Interviewer: One aspartate in a loop of the target is touched by both antibody chains at once. It belongs to an RNA-binding S4 domain-containing protein from Bacillota, possibly just one domain of it.

The target sequence: MEKITISTPYIKLDQLLKWSGIVTDGSDAKILIQEGFVLVDDVQELRRGRKCYPDMVVTVKTPQDLKQLIVAKE

The starting antibody Fv, numbered sequentially along each chain: VH: QVQLKQSGPGLVQPSQSLSITCTVSGFSLTTKNVHWVRQSPGKGLEWLGVILSDGETYYNTPFTSRLSINKDNSKSQVFFKMNSLQSNDTAIYYCARYNLSNDTSRIYWGQGTLVTVSA VL: DILLTQSPVILSVSPGERVSFSCRASQSVDMILHWYQQRTNGSPRLLIKYASQSASGIPSRFSGSGSGTDFTLSINSVESEDIADYYCQQIHGKVITFGAGTKLELK

The two are predicted to dock like this:
Amino acid sequence: MEKITISTPYIKLDQLLKWSGIVTDGSDAKILIQEGFVLVDDVQELRRGRKCYPDMVVTVKTPQDLKQLIVAKE
Amino acid sequence: QVQLKQSGPGLVQPSQSLSITCTVSGFSLTTKNVHWVRQSPGKGLEWLGVILSDGETYYNTPFTSRLSINKDNSKSQVFFKMNSLQSNDTAIYYCARYNLSNDTSRIYWGQGTLVTVSA
Amino acid sequence: DILLTQSPVILSVSPGERVSFSCRASQSVDMILHWYQQRTNGSPRLLIKYASQSASGIPSRFSGSGSGTDFTLSINSVESEDIADYYCQQIHGKVITFGAGTKLELK
Repeated sequence: MEKITISTPYIKLDQLLKWSGIVTDGSDAKILIQEGFVLVDDVQELRRGRKCYPDMVVTVKTPQDLKQLIVAKE
Repeated sequence: QVQLKQSGPGLVQPSQSLSITCTVSGFSLTTKNVHWVRQSPGKGLEWLGVILSDGETYYNTPFTSRLSINKDNSKSQVFFKMNSLQSNDTAIYYCARYNLSNDTSRIYWGQGTLVTVSA
Repeated sequence: DILLTQSPVILSVSPGERVSFSCRASQSVDMILHWYQQRTNGSPRLLIKYASQSASGIPSRFSGSGSGTDFTLSINSVESEDIADYYCQQIHGKVITFGAGTKLELK
């Protein structure tokens, strides 16, 4: 599980995927989210603008494994 | 300490409604989801639905027409209401917070509410 | 909906034996499969998350494996305190499903 540190109160899901390096741009983040490969606190999330606060866990299904991110504040 | 405390046990007449209040402490309803699960001798564990941190709700398919979950974030309360109860709805009803992170991976359960629907 | 089929319904073993529990999904759930233990009069306790990851405070004798549709929970040396019901659970989309459970009992 990778810790993603933010200085803001929250980060939008698509920005989180870019900030963490899982995708390189917003169009890839949008596709990944809208195609159902992303869970937020273990519930499928299709909204690219979902707000992710500290202590929330994002799980991303990749072809090889599951990648997990936990949001944390500085 | 994370805690979920449920309203007390209930005897419900057929066709009537069930209401359970789950009061949470040790976490905020604005950042964590609350799930509802019941358990009966005949059916085992059955997921009923969830209210997300942002207020969106999802219900298991058989319950979509008669289940309503709401919350009051400022009071740290989640409200479970199910209509049209029948005898096969007799079960222990739980509110739960799922936490699957590596730091605190566990499920936090309410103490359960035994609901008996008289025949 | 995804159906989870657990087998066998009952496992009877002696203390110290290795035991395995099977959970089969009707379609792929990737690795989003979790295992729970429930002792008599207790709440379900998370054992294994994401097919193979141990939950907090779970004894090392418990392990999980599998992906896609076929999953296994194993206890490498059963202790008397392991007598319980064991459930698998998956999350697919917005719906959560439990298996019907496998009962572990001592001979």

What surrounds that aspartate?

Designer: It is target Asp42, between Asp41 and Val43. The heavy-chain loops also reach target Arg47 and Arg50, while the light-chain loops cover target Lys61 and Leu66. All structures and outcomes here are computed, and none has been checked by experiment. Each mutant is compared with the parent sequence, meaning the best design up to that point.

Interviewer: What's light-chain I91Y likely to do to binding?

Designer: Likely very little. In CDR-L3, Ile91 rests against target Asp42, and tyrosine extends that contact to Val43. Light-chain His92 gains hydrogen bonding to target Lys61, but light-chain Gly93 loses its backbone bond to target Gln44. The changes seem to cancel, and the parent sequence stays.

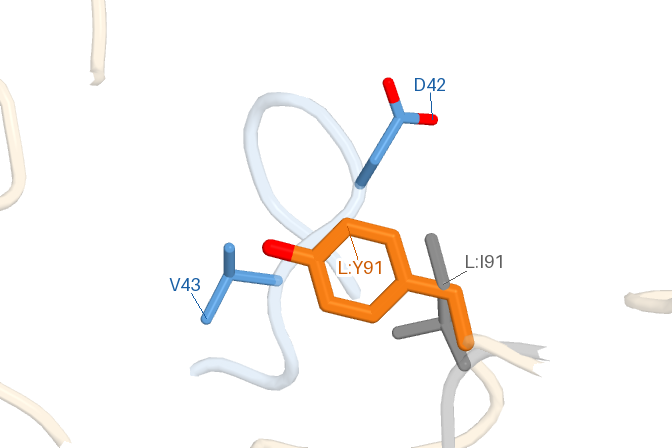
Light-chain I91Y beside target Asp42 and Val43, with the old side chain gray, the new one orange and target residues blue. Here and below, any dashes link polar atoms that lie close in one sampled model; the text counts only contacts that most of the models share.

Interviewer: Is heavy-chain N33L harmful or helpful?

Designer: Very harmful, the prediction says. Asn33 in CDR-H1 only grazes target Val40, Asp41, Val43 and Arg50, yet with leucine there is no reliable model of the complex. A nonpolar side chain may sit badly so near those charges.

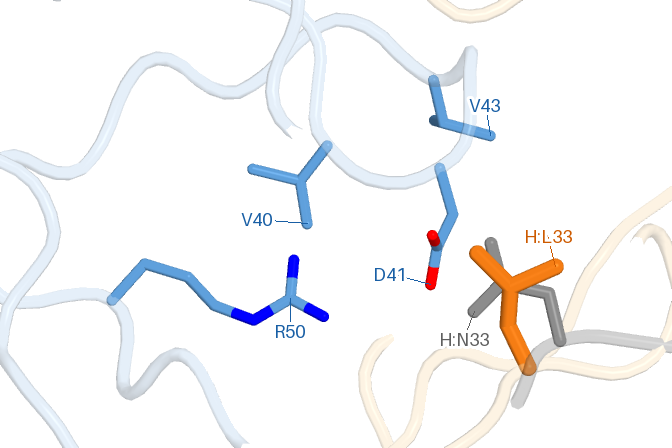
Heavy-chain N33L with target Val40, Asp41, Val43 and Arg50.

Interviewer: True or false: heavy-chain Y98A makes the antibody a weaker binder.

Designer: False, it is predicted to become stronger. Neither tyrosine nor alanine at this CDR-H3 position touches the target consistently. Elsewhere, light-chain His34 and Tyr50 gain contacts with target Asp42, and light-chain Gln53 takes over from Tyr50 in bonding to target Gln68, though heavy-chain Asp54 loses its salt bridge to target Arg50. Removing the ring perhaps lets neighbouring loops settle. Y98A enters the parent sequence.

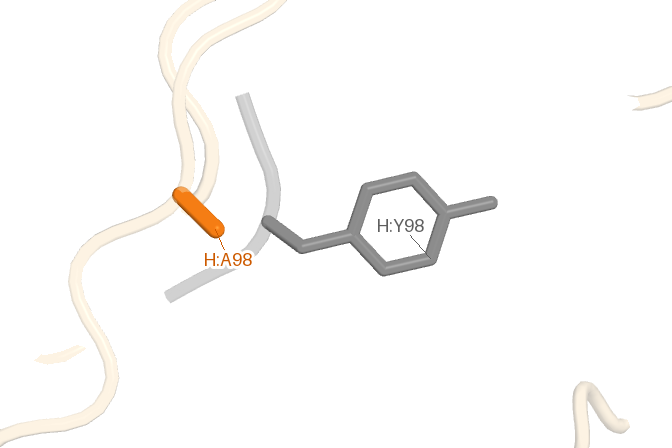
Heavy-chain Y98A, with no target residue near enough to draw.

Interviewer: Verdict on heavy-chain N33S?

Designer: Strongly detrimental in the model. Serine is small and polar, yet it too leaves the antibody without a dependable placement. Polarity alone is therefore not enough. Asparagine's particular shape and amide may matter, although its faint target contacts don't explain so large an effect.

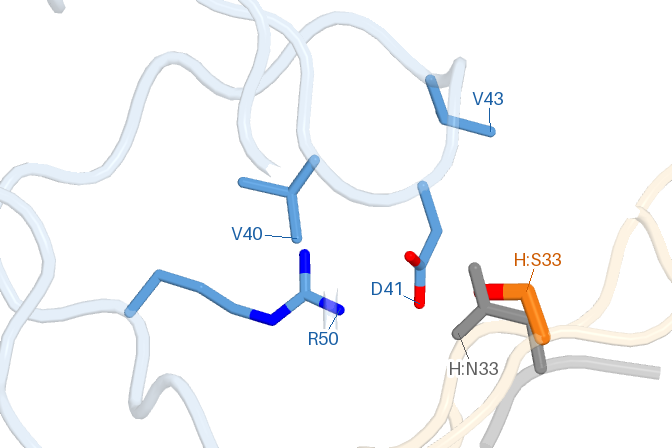
Heavy-chain N33S with target Val40, Asp41, Val43 and Arg50.

Interviewer: Does heavy-chain L100D make the antibody stick better?

Designer: No, predicted binding gets worse. Leu100 in CDR-H3 lies against target Asp42, whereas aspartate holds no lasting contact, plausibly because the like charges repel. Light-chain His34 and Tyr50 also let go of target Asp42, and Tyr50's new contact with target Thr59 doesn't make up for it.

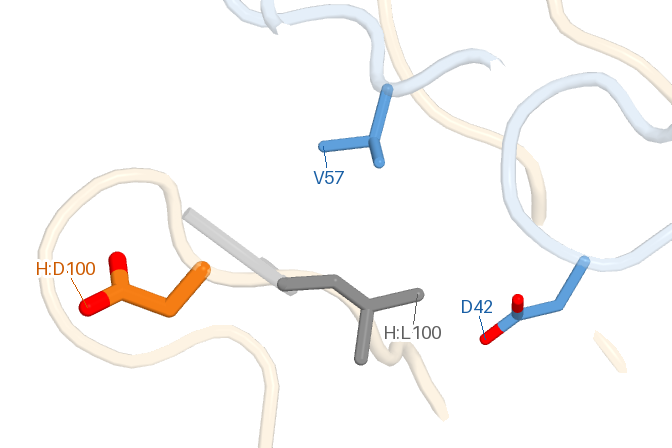
Heavy-chain L100D near target Asp42 and Val57.

Interviewer: What's light-chain H92F likely to do?

Designer: Likely enhance binding. His92 in CDR-L3 has no stable partner, while phenylalanine leans on target Lys61 and forms a backbone hydrogen bond to it. A nonpolar ring may suit lysine's long hydrocarbon stem. Heavy-chain Asn33 also gains a bond to the backbone of target Asp41, though light-chain Asp30 loses its salt bridge to target Lys61. H92F joins Y98A in the parent sequence.

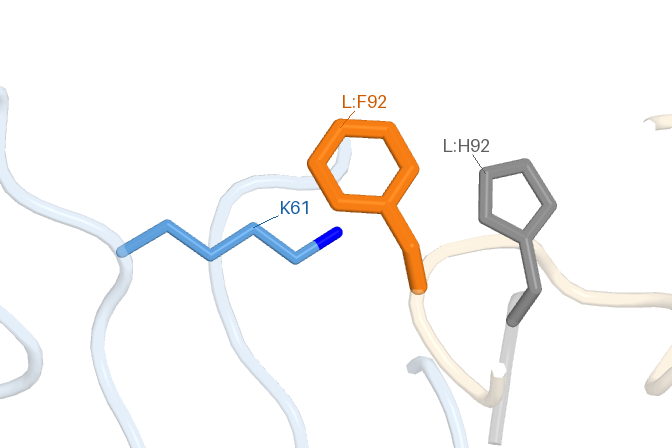
Light-chain H92F beside target Lys61.

Interviewer: Is light-chain I32F harmful or helpful?

Designer: Helpful, going by the prediction. Ile32 in CDR-L1 touches target Leu39 and Lys61, and phenylalanine keeps both while reaching Leu66. The broader side chain probably covers this greasy patch on the target's strands more fully. Heavy-chain Lys32 gains a salt bridge to target Asp41, while light-chain Tyr50 loses its bond to target Asp42. I32F is carried forward too.

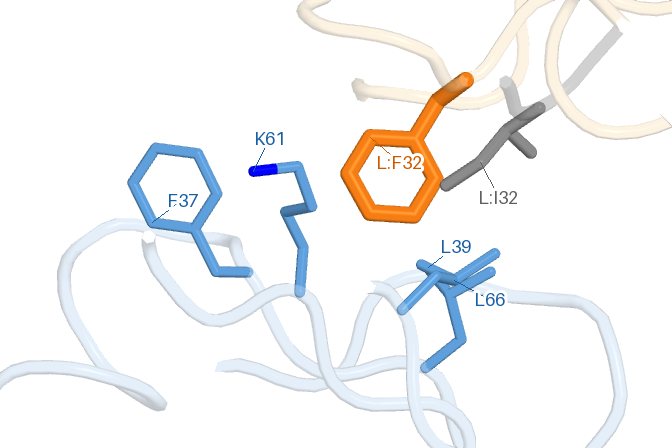
Light-chain I32F with target Phe37, Leu39, Lys61 and Leu66.

Interviewer: True or false: light-chain Y50F weakens binding.

Designer: False; predicted binding barely shifts. Tyr50 in CDR-L2 sits against target Leu39 and Leu66, and phenylalanine does the same while adding Thr59. The ring appears to do the work here, with the hydroxyl dispensable. The parent sequence keeps tyrosine.

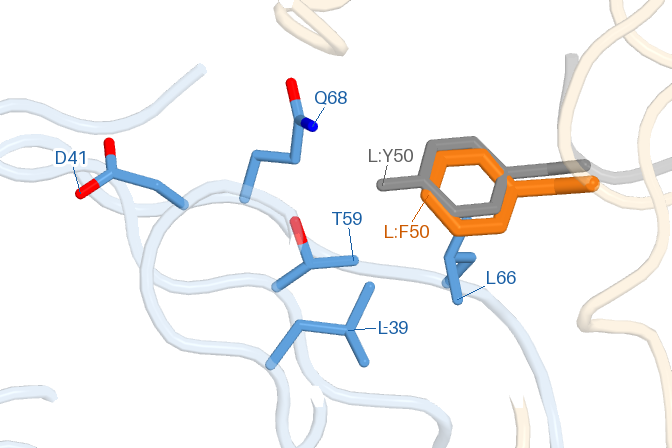
Light-chain Y50F with target Leu39, Asp41, Thr59, Leu66 and Gln68.

Interviewer: Verdict on heavy-chain L100F?

Designer: Neutral, as modelled. Like leucine, phenylalanine presses on target Asp42 and bonds through the backbone to Gln68. It adds a backbone bond to Asp42, while light-chain Tyr50 trades target Leu39 for Asp42. Either bulky nonpolar residue seems to serve, and leucine stays.

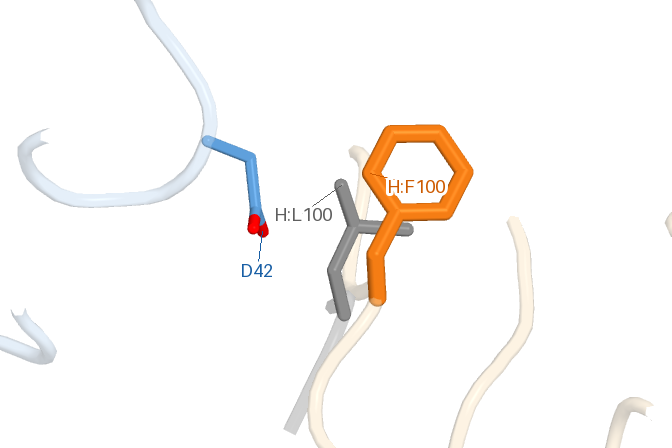
Heavy-chain L100F beside target Asp42.

Interviewer: Does heavy-chain A98Q improve binding?

Designer: No, it is expected to stay roughly where it is. Ala98 now just brushes target Asp42, and glutamine makes fuller contact with it. There is apparently room for a flexible, neutral side chain, but no clear reward, so alanine remains.

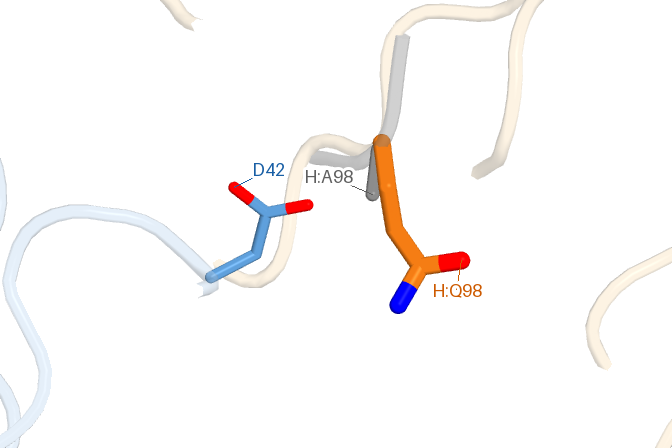
Heavy-chain A98Q beside target Asp42.

Interviewer: What's heavy-chain D54S likely to do to binding?

Designer: Likely diminish it. Asp54 in CDR-H2 forms salt bridges with target Arg47 and Arg50, whereas uncharged serine hardly reaches either. Heavy-chain Glu56 picks up a salt bridge to target Arg47, but that seems an incomplete substitute for a carboxylate serving both arginines.

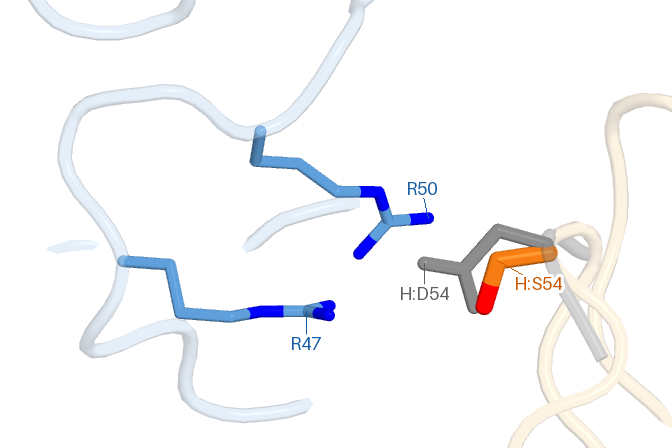
Heavy-chain D54S with target Arg47 and Arg50.

Interviewer: Is heavy-chain S53N harmful or helpful?

Designer: Harmful, according to the model. Both serine and asparagine at this CDR-H2 position hydrogen-bond to target Arg50. But neighbouring Asp54 stops lying against that arginine, and light-chain Tyr50 leaves target Leu39. The larger side chain may preserve its own bond at the expense of the surrounding fit.

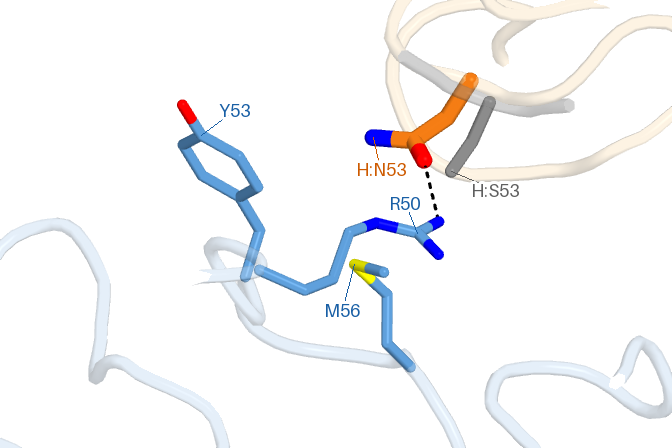
Heavy-chain S53N with target Arg50, Tyr53 and Met56.

Interviewer: True or false: heavy-chain D54E makes the antibody a weaker binder.

Designer: True, it is predicted to be far weaker. Glutamate keeps the charge that pairs Asp54 with target Arg47 and Arg50, yet no trustworthy bound arrangement emerges. Taken with the serine mutant, this suggests that the position needs both negative charge and aspartate's short reach.

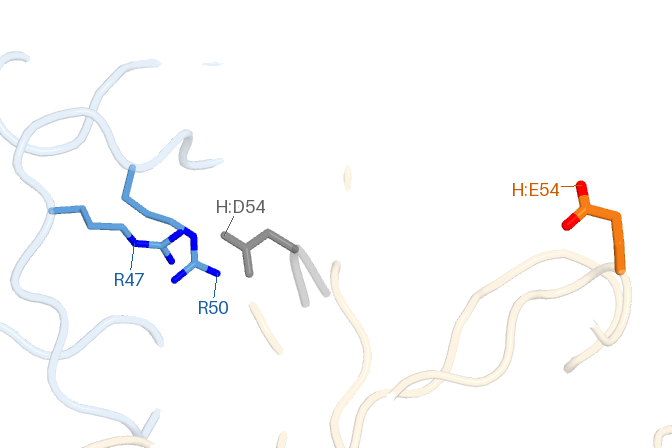
Heavy-chain D54E laid onto the parent sequence's pose, with target Arg47 and Arg50.

Interviewer: Verdict on light-chain I91E?

Designer: Heavily detrimental, by prediction. Ile91 only skims target Leu39, Asp42 and Gln44. Glutamate instead makes a backbone bond to target Lys61, while light-chain Asp30 loses its salt bridge to that lysine and light-chain Tyr50 slips off target Leu39. Tyrosine is tolerated here in the starting design, so charge near target Asp42 is a likelier culprit than size.

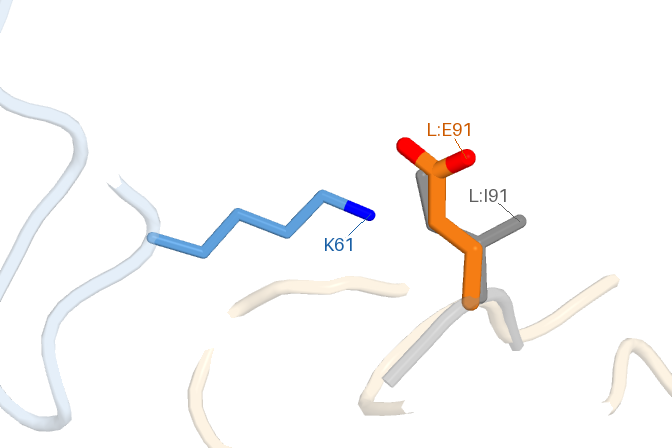
Light-chain I91E with target Lys61, the old binder laid onto the new pose.

Interviewer: Does heavy-chain L100N make the antibody stick better?

Designer: No, computed binding is much worse. Asparagine keeps neither leucine's contact with target Asp42 nor its backbone bond to Gln68, and heavy-chain Asn102 loses its bond to target Gln68 as well. Since asparagine is uncharged, repulsion cannot be the whole story at this position. With phenylalanine tolerated and both polar residues disfavored, nonpolar bulk looks like the requirement.

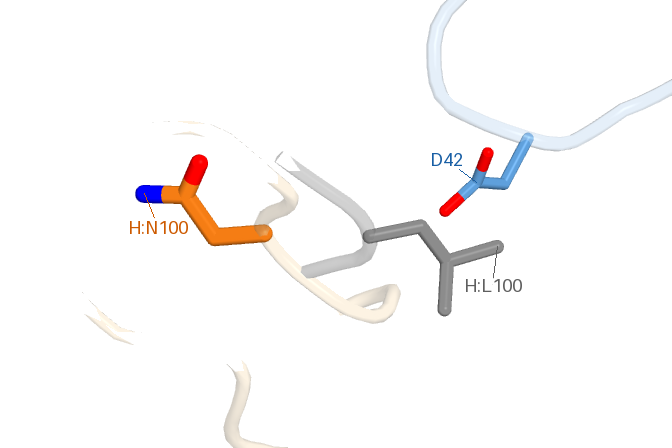
Heavy-chain L100N beside target Asp42.

Interviewer: What's light-chain F32D likely to do?

Designer: Likely diminish binding severely. Phe32 spans target Leu39, Lys61 and Leu66, and with aspartate the model finds no convincing way to dock. A nearby lysine might seem to invite an acid, but the preference for phenylalanine over isoleucine, and this loss with aspartate, point to a need for nonpolar cover.

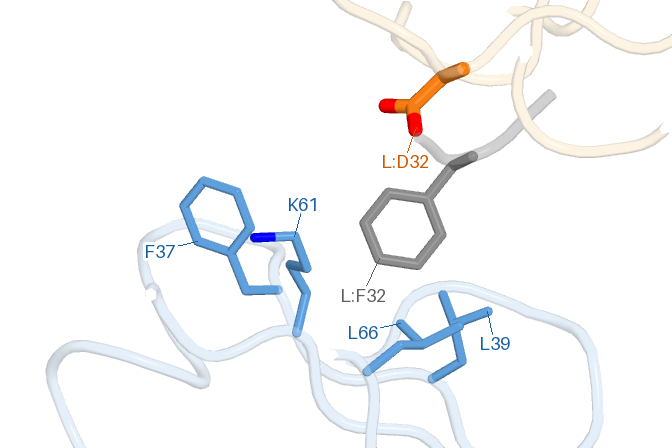
Light-chain F32D laid onto the parent sequence's pose, with target Phe37, Leu39, Lys61 and Leu66.

Interviewer: Is heavy-chain A98D harmful or helpful?

Designer: Very harmful, in the prediction. Alanine's light touch on target Asp42 gives way to a complex too uncertain to interpret. The longer but neutral glutamine fits, so the probable trouble is a negative charge close to target Asp41 and Asp42.

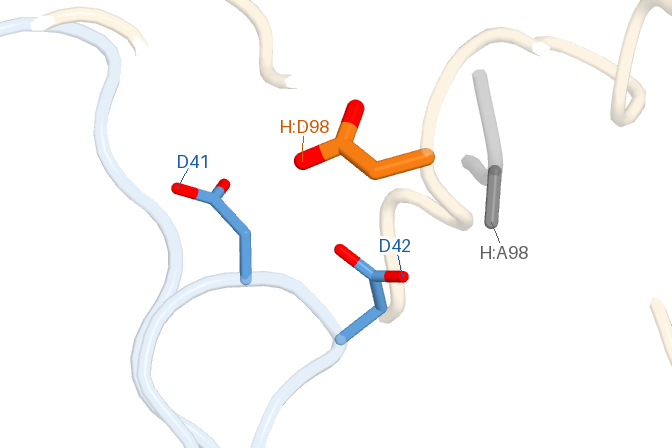
Heavy-chain A98D laid onto the parent sequence's pose, with target Asp41 and Asp42.

Interviewer: True or false: heavy-chain L52E weakens binding.

Designer: True, and by a large predicted margin. Leu52 in CDR-H2 rests on target Val43. Glutamate gives that up for salt bridges with target Arg47 and Arg50, but also comes close to the like charge of Glu45. Heavy-chain Asp54 no longer lies against target Arg50, and heavy-chain Thr31 leaves target Met56. The new salt bridges apparently cannot pay for the lost packing and the repulsion.

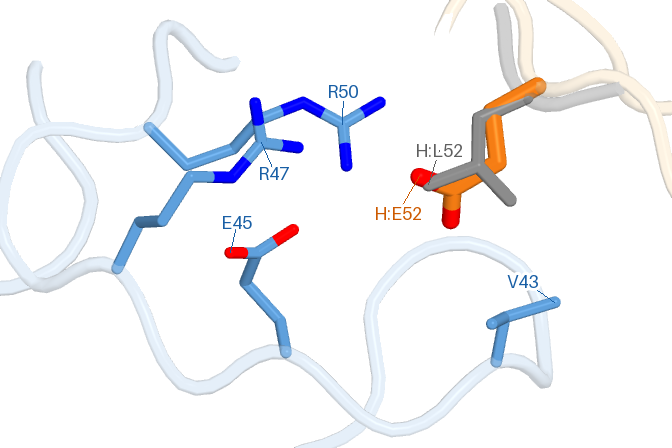
Heavy-chain L52E with target Val43, Glu45, Arg47 and Arg50.

Interviewer: Which design comes out best overall?

Designer: The one with heavy-chain Y98A and light-chain I32F/H92F. It is predicted to bind far better than the starting design, with a confidently modelled interface. In this complex, light-chain Phe92 lies on target Gly36 and Phe37 and bonds through the backbone to Gln44, so its earlier contact with Lys61 may not be what makes it useful.

Its sequence: VH: QVQLKQSGPGLVQPSQSLSITCTVSGFSLTTKNVHWVRQSPGKGLEWLGVILSDGETYYNTPFTSRLSINKDNSKSQVFFKMNSLQSNDTAIYYCARANLSNDTSRIYWGQGTLVTVSA VL: DILLTQSPVILSVSPGERVSFSCRASQSVDMFLHWYQQRTNGSPRLLIKYASQSASGIPSRFSGSGSGTDFTLSINSVESEDIADYYCQQIFGKVITFGAGTKLELK

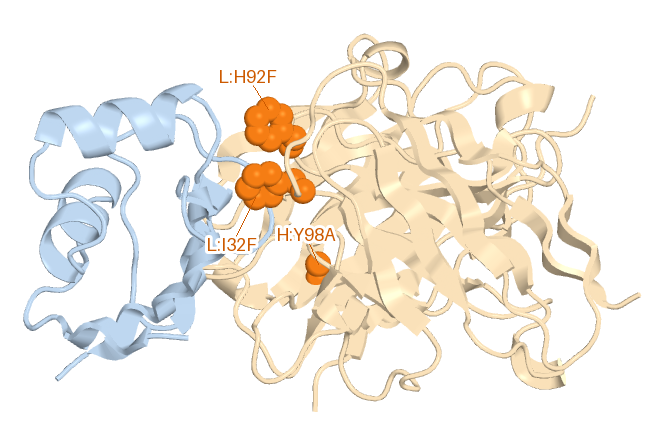
The whole final complex, with the target pale blue, the binder pale orange and side chains that differ from the start as orange spheres.

Interviewer: So what does this target want from a binder?

Designer: The predictions favor aromatic cover from the light-chain loops: phenylalanine at 32 over target Leu39, Lys61 and Leu66, phenylalanine at 92 beside it, and tyrosine or phenylalanine at 50. On the heavy-chain side, they favor leucine or phenylalanine at 100 against target Asp42, leucine at 52 on target Val43, and alanine or glutamine over tyrosine at 98.

The favored polar positions are more exacting. Heavy-chain Asp54 and Ser53 suit the target's arginines, and heavy-chain Asn33 is best left alone despite its slight contacts. Heavy-chain Lys32 and light-chain Asp30 supply salt bridges to target Asp41 and Lys61, though neither is tested by replacement.

The predictions disfavor acids near target Asp42, at heavy-chain 98 and 100 or light-chain 91. They also disfavor trading nonpolar contacts for polar ones at heavy-chain 52 and 100 or light-chain 32, even where a salt bridge is on offer, and lengthening the short side chains that face target Arg50.